# Tuning an antibody against a ParE-like toxin domain

The target is a ParE-like toxin domain-containing protein from the PVC group.

Target sequence: MTSHALKSFWKCYDKLPAHIQKLADKNFALFKGNPWHPSLGFSKKGEIYTVEIGRSYRALARERNGHYYWFWIGTHEEYNKFQF

Starting antibody Fv, numbered sequentially along each chain: VH: DVQLQESGPSLVKPSQTLSLTCSVTGDVSTVFGWSWIRKFPGNRLEYMGYVNSFGITDYNPSLKSRISITRDTSKNQYYLDLNSVTTEDTATYYCANLIRDYWGQGTLVTVSA VL: DIVLTQSPATLSVTPGNSVSLSCRASQSVGENLHWYQQKSHESPRLLIKFADDLVSGIPSRFSGSGSGTDFTLSINSVETEDFGMYFCQQFDWFRTTFGGGTKLEIK

Backbone model:
Amino acid sequence: MTSHALKSFWKCYDKLPAHIQKLADKNFALFKGNPWHPSLGFSKKGEIYTVEIGRSYRALARERNGHYYWFWIGTHEEYNKFQF
Amino acid sequence: DVQLQESGPSLVKPSQTLSLTCSVTGDVSTVFGWSWIRKFPGNRLEYMGYVNSFGITDYNPSLKSRISITRDTSKNQYYLDLNSVTTEDTATYYCANLIRDYWGQGTLVTVSA
Amino acid sequence: DIVLTQSPATLSVTPGNSVSLSCRASQSVGENLHWYQQKSHESPRLLIKFADDLVSGIPSRFSGSGSGTDFTLSINSVETEDFGMYFCQQFDWFRTTFGGGTKLEIK
């Protein structure tokens, strides 16, 4: 399973609280092993894929040919403001 | 700020296990994964492996049969064991956090009889 | 596995001239290609991240370009402190691959 974190993702990641960065590192390691791991909440909304990072954070990706391109991570509140 | 320091023997005999320690100090709560990278005498760099705070590992396939990376989070120490070394394992060994761009100073390990 | 091929292996230059160093990836890495300098007896020093982002504190004579599989590090008006090894690196979350390096030396 192939997962890529884009430049825009890392810019968002750098602004996260340390404990959320730790959870993100864990969840992307789990995603690499099994994207359907229950704790990830991996799902698709429109053309965008999401995973959960704790209760309050989400990461977003686009998919192409089985490759997932993570472009954003942020709060659930910010995620809800993105109308699809 | 985070400081990484490699330590261990500078000389190891062939067929033995090379064991190194990476000690992490400073704002240790801001780093969550540690890599081992080595530089050979010809200046080629090789990724060896990685471990994170949860014990999840990744190893270079070329080393997978011989490498073990472990941790003691209470000491903020991260360990490299490379089994069955040969003279071809002579290199400078670095520990690093690649996400935050922290590198240790490196430690030279020579493998010779 | 991604292979990074750097060329040339050695580049001889007179200080004041400009040079370009090439890195080619065996498959697309997007913008996740970084450039390091390493001088003798020092740890690698990050110069450029994400193909073209100059790291704070690195002289503006360094620049990067490219995406996908073809990447270039450029040094405009090489200075004597620029001689040493240059590596490209791709980074896939925690696994990484380095190129074979280019040695920049005085002509």

Nothing here comes from an assay: every structure and every effect on binding is a model's prediction.

## 1. Would you expect swapping VL phenylalanine 94 to serine to loosen the binder's hold?

No, the predicted hold is about the same, so the starting design remains the reference. Phe94, in CDR-L3, rests against the target's Lys32, which serine only grazes. Elsewhere, VH Asn52 gains a hydrogen bond to the backbone of target Ala29, and VL Trp93 meets target Trp70. The ring seems dispensable, or these gains cover its loss.

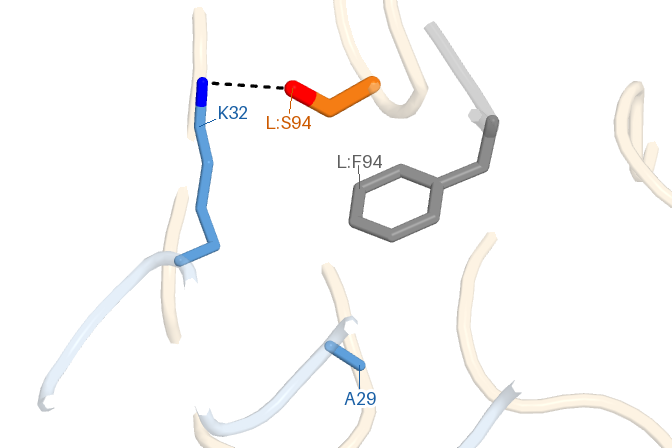
VL phenylalanine 94 (gray) to serine (orange), with target Ala29 and Lys32 (blue). Only one of the repeated predictions is pictured each time, with dashes for its possible hydrogen bonds; the discussion ignores those that don't recur across predictions.

## 2. Does swapping VL tryptophan 93 to methionine and arginine 95 to proline favour binding?

It strongly disfavours predicted binding, and the variant cannot be placed reliably. Trp93 spreads across target Ala5, Phe9, Trp10 and Phe28, while Arg95 has no lasting contact. Methionine may cover that hydrophobic patch poorly, or proline may distort CDR-L3; the pair cannot tell us which.

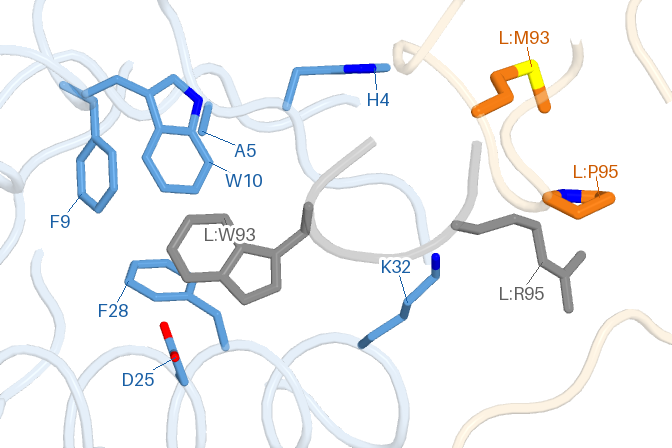
VL tryptophan 93 to methionine and arginine 95 to proline, overlaid on the reference pose near target Phe9, Trp10 and Phe28.

## 3. How does predicted affinity change on swapping VH arginine 100 to serine?

It falls sharply. In the reference, this CDR-H3 arginine hydrogen-bonds to target Gln21; with serine, the model finds no convincing binding position. Arginine's reach or charge may be what is missing.

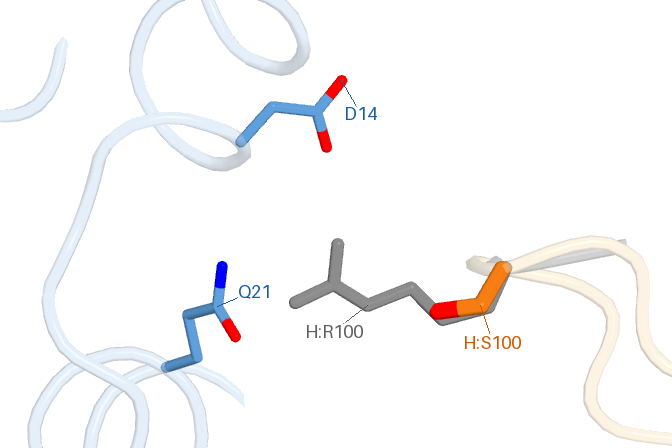
VH arginine 100 to serine, overlaid on the reference pose near target Asp14 and Gln21.

## 4. Does swapping VH arginine 100 to tyrosine undermine what the reference does well?

Yes, it severely undermines predicted binding, again leaving the complex uncertain. Tyrosine is large and can donate a hydrogen bond, so bulk and polarity alone seem insufficient beside target Gln21. That points toward arginine's charge or flexible shape.

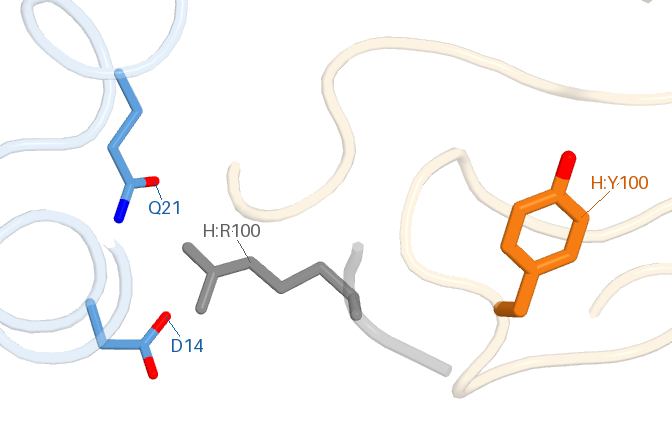
VH arginine 100 to tyrosine, overlaid on the reference pose near target Asp14 and Gln21.

## 5. Is swapping VH phenylalanine 32 to tyrosine and serine 53 to arginine an upgrade?

No, it's a large predicted downgrade, with no trustworthy binding position. Phe32, in CDR-H1, lies against target Ala18, Gln21 and Lys22, and Ser53, in CDR-H2, brushes Lys22. The added hydroxyl could crowd that helix, or arginine could repel the lysine, but neither swap is tested alone.

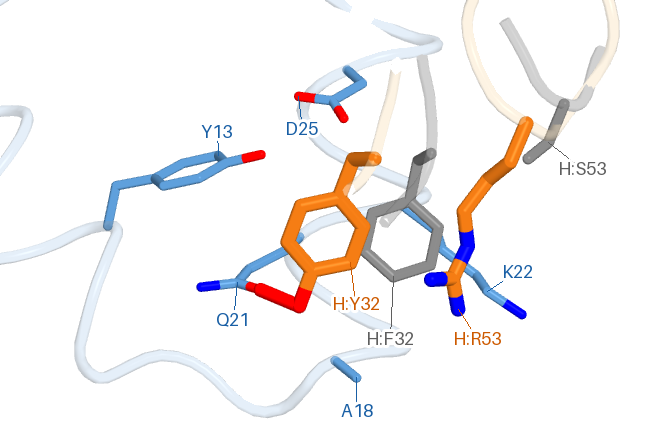
VH phenylalanine 32 to tyrosine and serine 53 to arginine, near target Ala18, Gln21 and Lys22.

## 6. Would you expect swapping VH serine 53 to tyrosine to loosen the hold?

No, the modelled hold is essentially unchanged, and serine stays. Tyrosine turns a glancing touch on target Lys22 into real packing, and VH Asp58 gains a salt bridge to target Lys32. There seems to be room for a ring, but little reward.

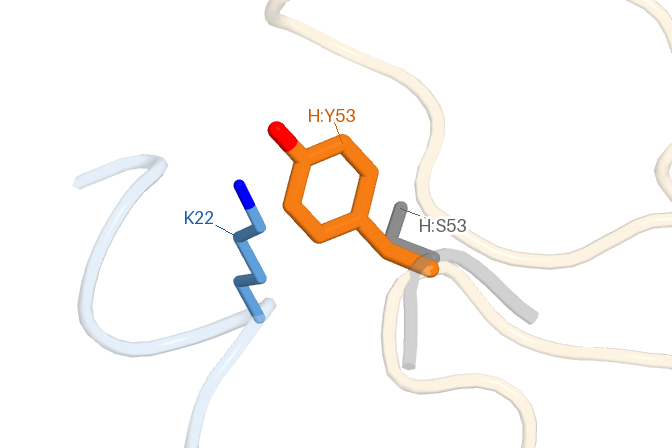
VH serine 53 to tyrosine, beside target Lys22.

## 7. Does swapping VL glycine 30 to phenylalanine favour binding?

It favours predicted binding, and this variant becomes the reference. Glycine leaves this CDR-L1 position without a stable contact, whereas phenylalanine settles against target His4, Leu6 and Tyr69. Covering an unused patch of two rings and a leucine probably explains the gain.

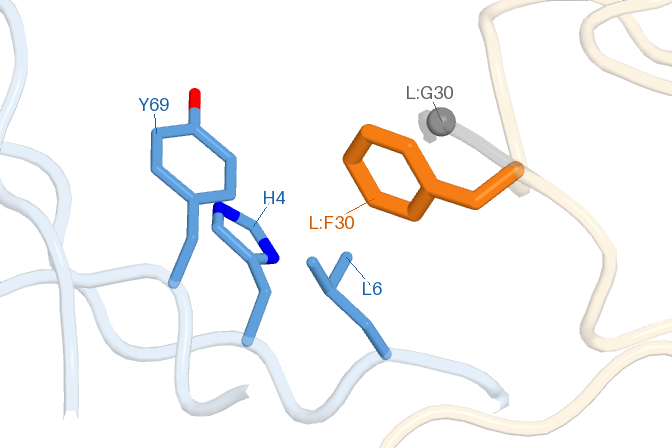
VL glycine 30 to phenylalanine, with target His4, Leu6 and Tyr69.

## 8. How does predicted affinity change on swapping VL phenylalanine 30 to asparagine and phenylalanine 91 to tyrosine?

It falls. The smaller, polar Asn30 keeps target Leu6 but loses His4 and Tyr69. In CDR-L3, Tyr91 sits against target Trp10 as phenylalanine does. The shrunken contact at position 30 is a plausible cause, though the tyrosine may also contribute.

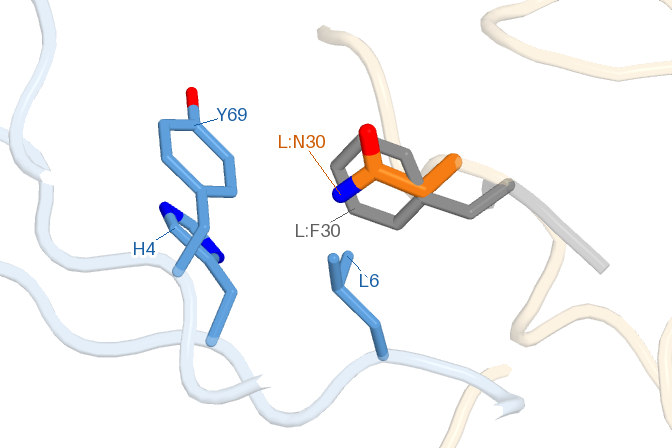
VL phenylalanine 30 to asparagine, with target His4, Leu6 and Tyr69.

## 9. Does swapping VH phenylalanine 32 to histidine undermine the reference?

No, it improves predicted binding and gives us a new reference. Histidine preserves the packing on target Gln21 and Lys22 and adds a hydrogen bond to Gln21, suggesting that a compact, polar ring suits this polar helix face.

Other contacts move too, including a new salt bridge from VL framework Lys49 to target Asp14. VH Arg100 loses its bond to Gln21, so that bond alone probably doesn't explain the arginine's importance.

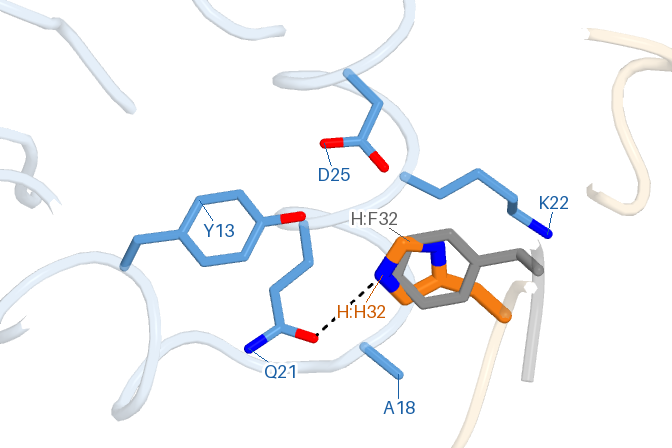
VH phenylalanine 32 to histidine, near target Gln21, Lys22 and Asp25.

## 10. Is swapping VH aspartate 58 to glycine an upgrade?

No, it's a predicted downgrade. Neither residue holds a contact from this CDR-H2 position, and VL Phe94 even gains packing on target Phe28 and Ala29. The contacts don't explain the loss; aspartate might support the local structure or complement the target's lysines from a distance.

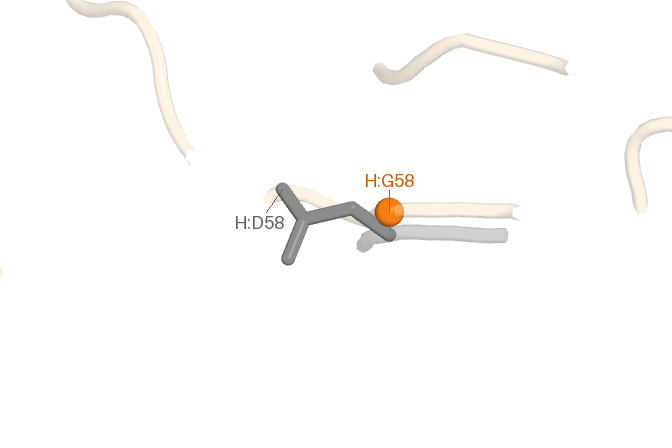
VH aspartate 58 to glycine, with no target residue close enough to draw.

## 11. Would you expect swapping VL phenylalanine 91 to tryptophan to loosen the hold?

Yes, the predicted hold loosens. Both rings meet target Trp10, but the variant loses the VL Lys49 salt bridge and hydrogen bonds from VH Ser53 to target Lys22 and from VL Phe50 to target Lys7. New contacts from VH His32 and Arg100 apparently don't compensate. The larger ring may nudge the interface out of alignment.

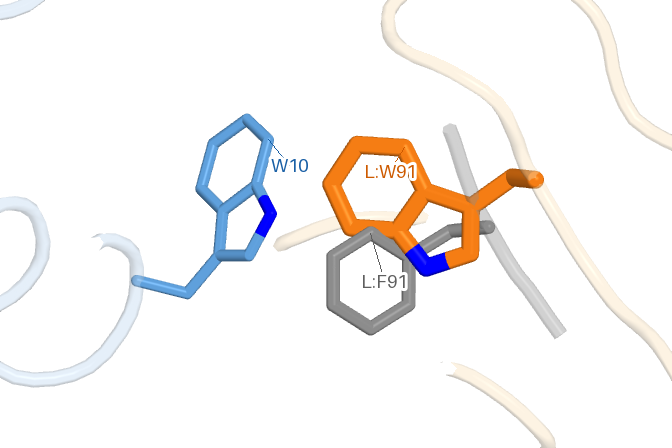
VL phenylalanine 91 to tryptophan, beside target Trp10.

## 12. Does swapping VL phenylalanine 50 to isoleucine favour binding?

Predicted binding stays about level, so phenylalanine remains. This CDR-L2 ring lies across target Lys7, Trp10 and Lys11, with a backbone hydrogen bond to Lys7. Isoleucine gives up that bond and Lys11 but still covers Lys7 and Trp10, which may be all the position needs.

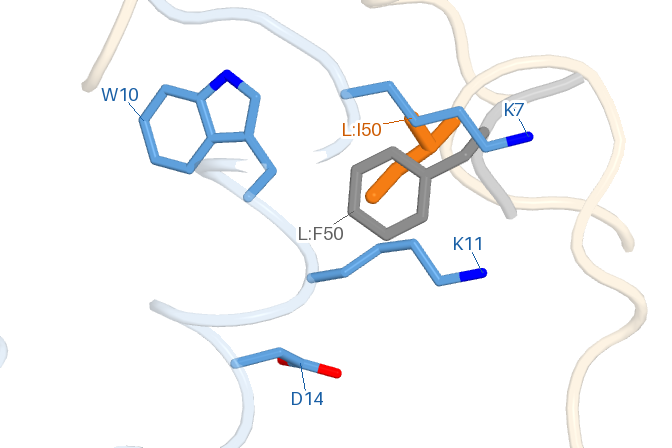
VL phenylalanine 50 to isoleucine, with target Lys7, Trp10 and Lys11.

## 13. How does predicted affinity change on swapping VL phenylalanine 50 to tryptophan?

It falls. Tryptophan keeps the contacts with target Lys7 and Trp10, backbone bond included, but loses Lys11. Since isoleucine sheds Lys11 harmlessly, the likelier cost lies elsewhere: VH His32 and Ser53 lose their hydrogen bonds to target Gln21 and Lys22. Extra bulk may be shifting the fit.

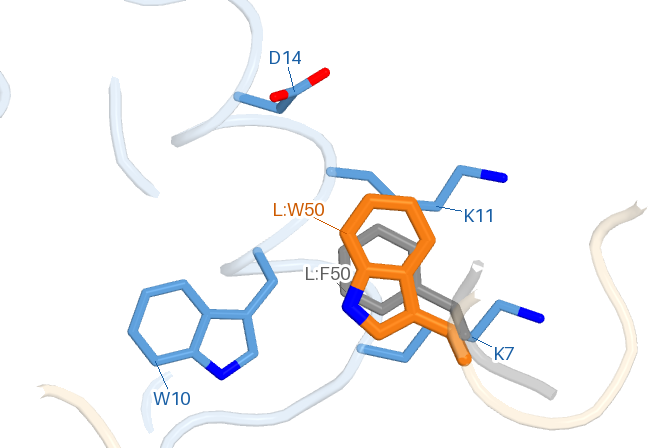
VL phenylalanine 50 to tryptophan, with target Lys7, Trp10 and Lys11.

## 14. Does swapping VH phenylalanine 54 to tyrosine undermine the reference?

No, predicted binding keeps pace, and the reference stands. Either ring in this CDR-H2 position lies against target Lys22 and Lys26, whose long carbon chains can pack well with aromatics. The hydroxyl appears to add nothing.

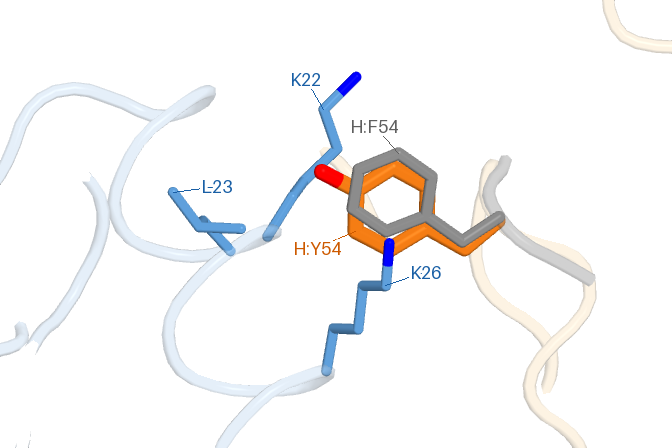
VH phenylalanine 54 to tyrosine, near target Lys22 and Lys26.

## 15. Is swapping VH tryptophan 34 to leucine and aspartate 58 to alanine an upgrade?

No, it's a predicted downgrade. Neither position engages the target steadily, before or after, yet VH Ser53 loses its bond to target Lys22 and VH Ile56 leaves target Lys26. Trp34, in CDR-H1, may brace the binding loops, but replacing Asp58 has already proved costly alone, so the blame is unclear.

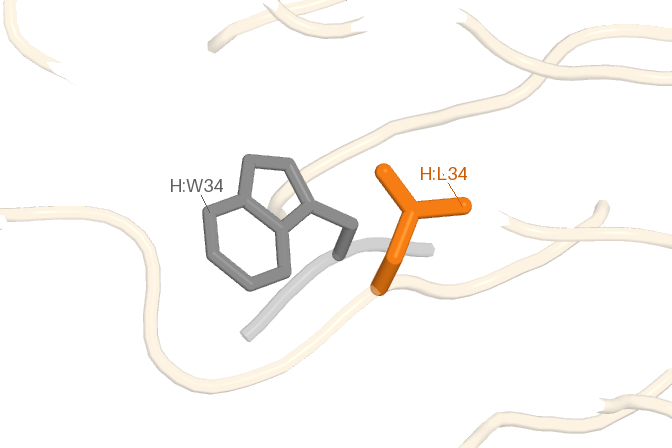
VH tryptophan 34 to leucine, with no target residue close enough to draw.

## 16. Would you expect swapping VL phenylalanine 91 to tyrosine, on its own, to loosen the hold?

Yes, the predicted hold loosens greatly. Tyr91 loses target Trp10 and the binder shifts, with VH His32 leaving target Gln21 and Lys22 for Asp25. Tyrosine kept the Trp10 contact in variant 8, so its effect seems to depend on its surroundings. Still, every larger ring tried here accompanies a loss, suggesting a snug site.

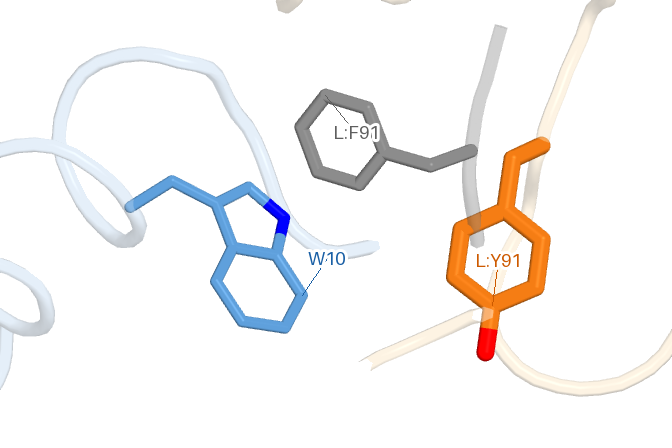
VL phenylalanine 91 to tyrosine, with target Trp10.

## 17. Does swapping VH isoleucine 99 to asparagine and VL phenylalanine 94 to lysine favour binding?

It favours predicted binding, and both swaps enter the reference. In CDR-H3, Ile99 packs against target Tyr13, while asparagine only skims Tyr13, Asp14 and Gln21. Phe94 by now rests on target Asp25, and lysine turns that contact into a salt bridge. Matching the charge is an appealing explanation, though the swaps' contributions can't be separated.

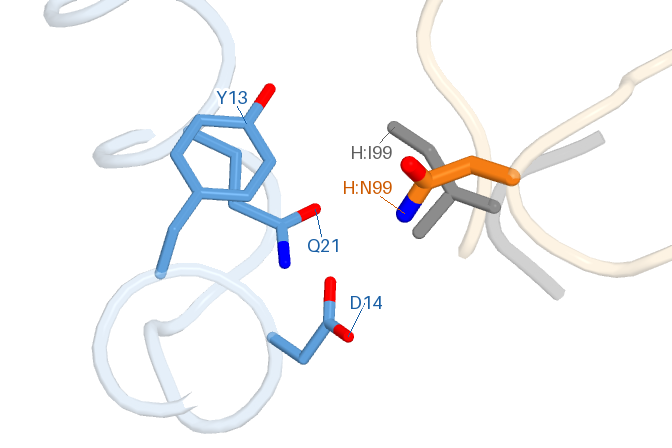
VH isoleucine 99 to asparagine, with target Tyr13, Asp14 and Gln21.

## 18. How does predicted affinity change on swapping VL tryptophan 93 to leucine?

It drops steeply. Tryptophan spans target Phe9, Trp10, Ala24, Asp25 and Phe28. Leucine keeps Trp10 and Phe28 but trades the rest for Ser3, His4 and Ala5, while VL Phe30, VH Ser53 and VH Ile56 each lose a contact. The broad ring probably anchors the interface, which also fits the result with methionine.

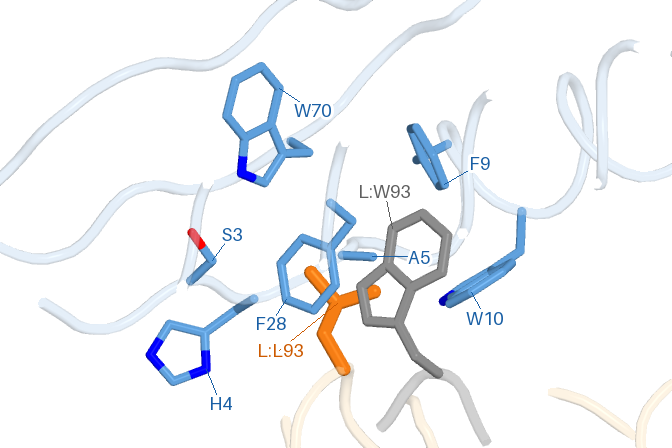
VL tryptophan 93 to leucine, near target Phe9, Trp10 and Phe28.

## What this target wants from a binder

The best design is variant 17, carrying VH His32 and Asn99 with VL Phe30 and Lys94. Its predicted binding is far better than the starting design's, and its interface is modelled with confidence.

Final sequence: VH: DVQLQESGPSLVKPSQTLSLTCSVTGDVSTVHGWSWIRKFPGNRLEYMGYVNSFGITDYNPSLKSRISITRDTSKNQYYLDLNSVTTEDTATYYCANLNRDYWGQGTLVTVSA VL: DIVLTQSPATLSVTPGNSVSLSCRASQSVFENLHWYQQKSHESPRLLIKFADDLVSGIPSRFSGSGSGTDFTLSINSVETEDFGMYFCQQFDWKRTTFGGGTKLEIK

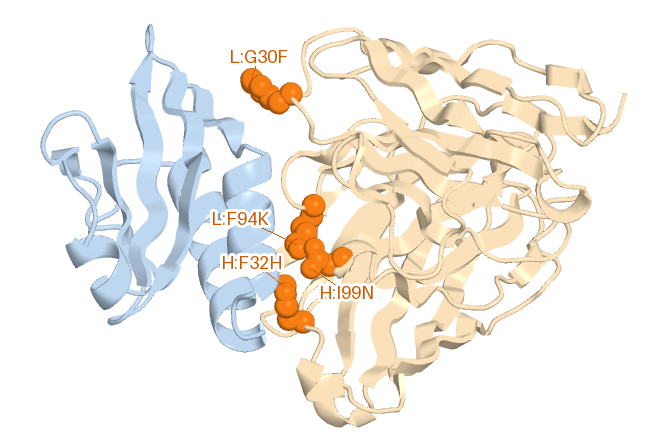
The final complex, with the target pale blue, the binder pale orange and the changed side chains as orange spheres.

The predictions favour a well-fitted hydrophobic core: VL Trp93 across the target's Phe9, Trp10 and Phe28, VL Phe91 against Trp10, and phenylalanine or isoleucine at VL 50 over Lys7 and Trp10. VL Phe30 extends this cover to target His4, Leu6 and Tyr69.

Around that core, they favour polar and charged partners. VH His32 hydrogen-bonds to target Gln21 and Asp25, and VH Ser53 to Lys22, while phenylalanine or tyrosine at VH 54 covers Lys22 and Lys26. VL Asp52 and Asp53 pair with target Lys7, VL Lys49 with Asp14, and VL Lys94 with Asp25, although none of these salt bridges is tested in isolation.

The predictions argue against shrinking VL Trp93, enlarging VL Phe91 or putting tryptophan at VL 50. They also favour keeping VH Arg100 and Asp58, even though neither holds a steady contact in the final complex.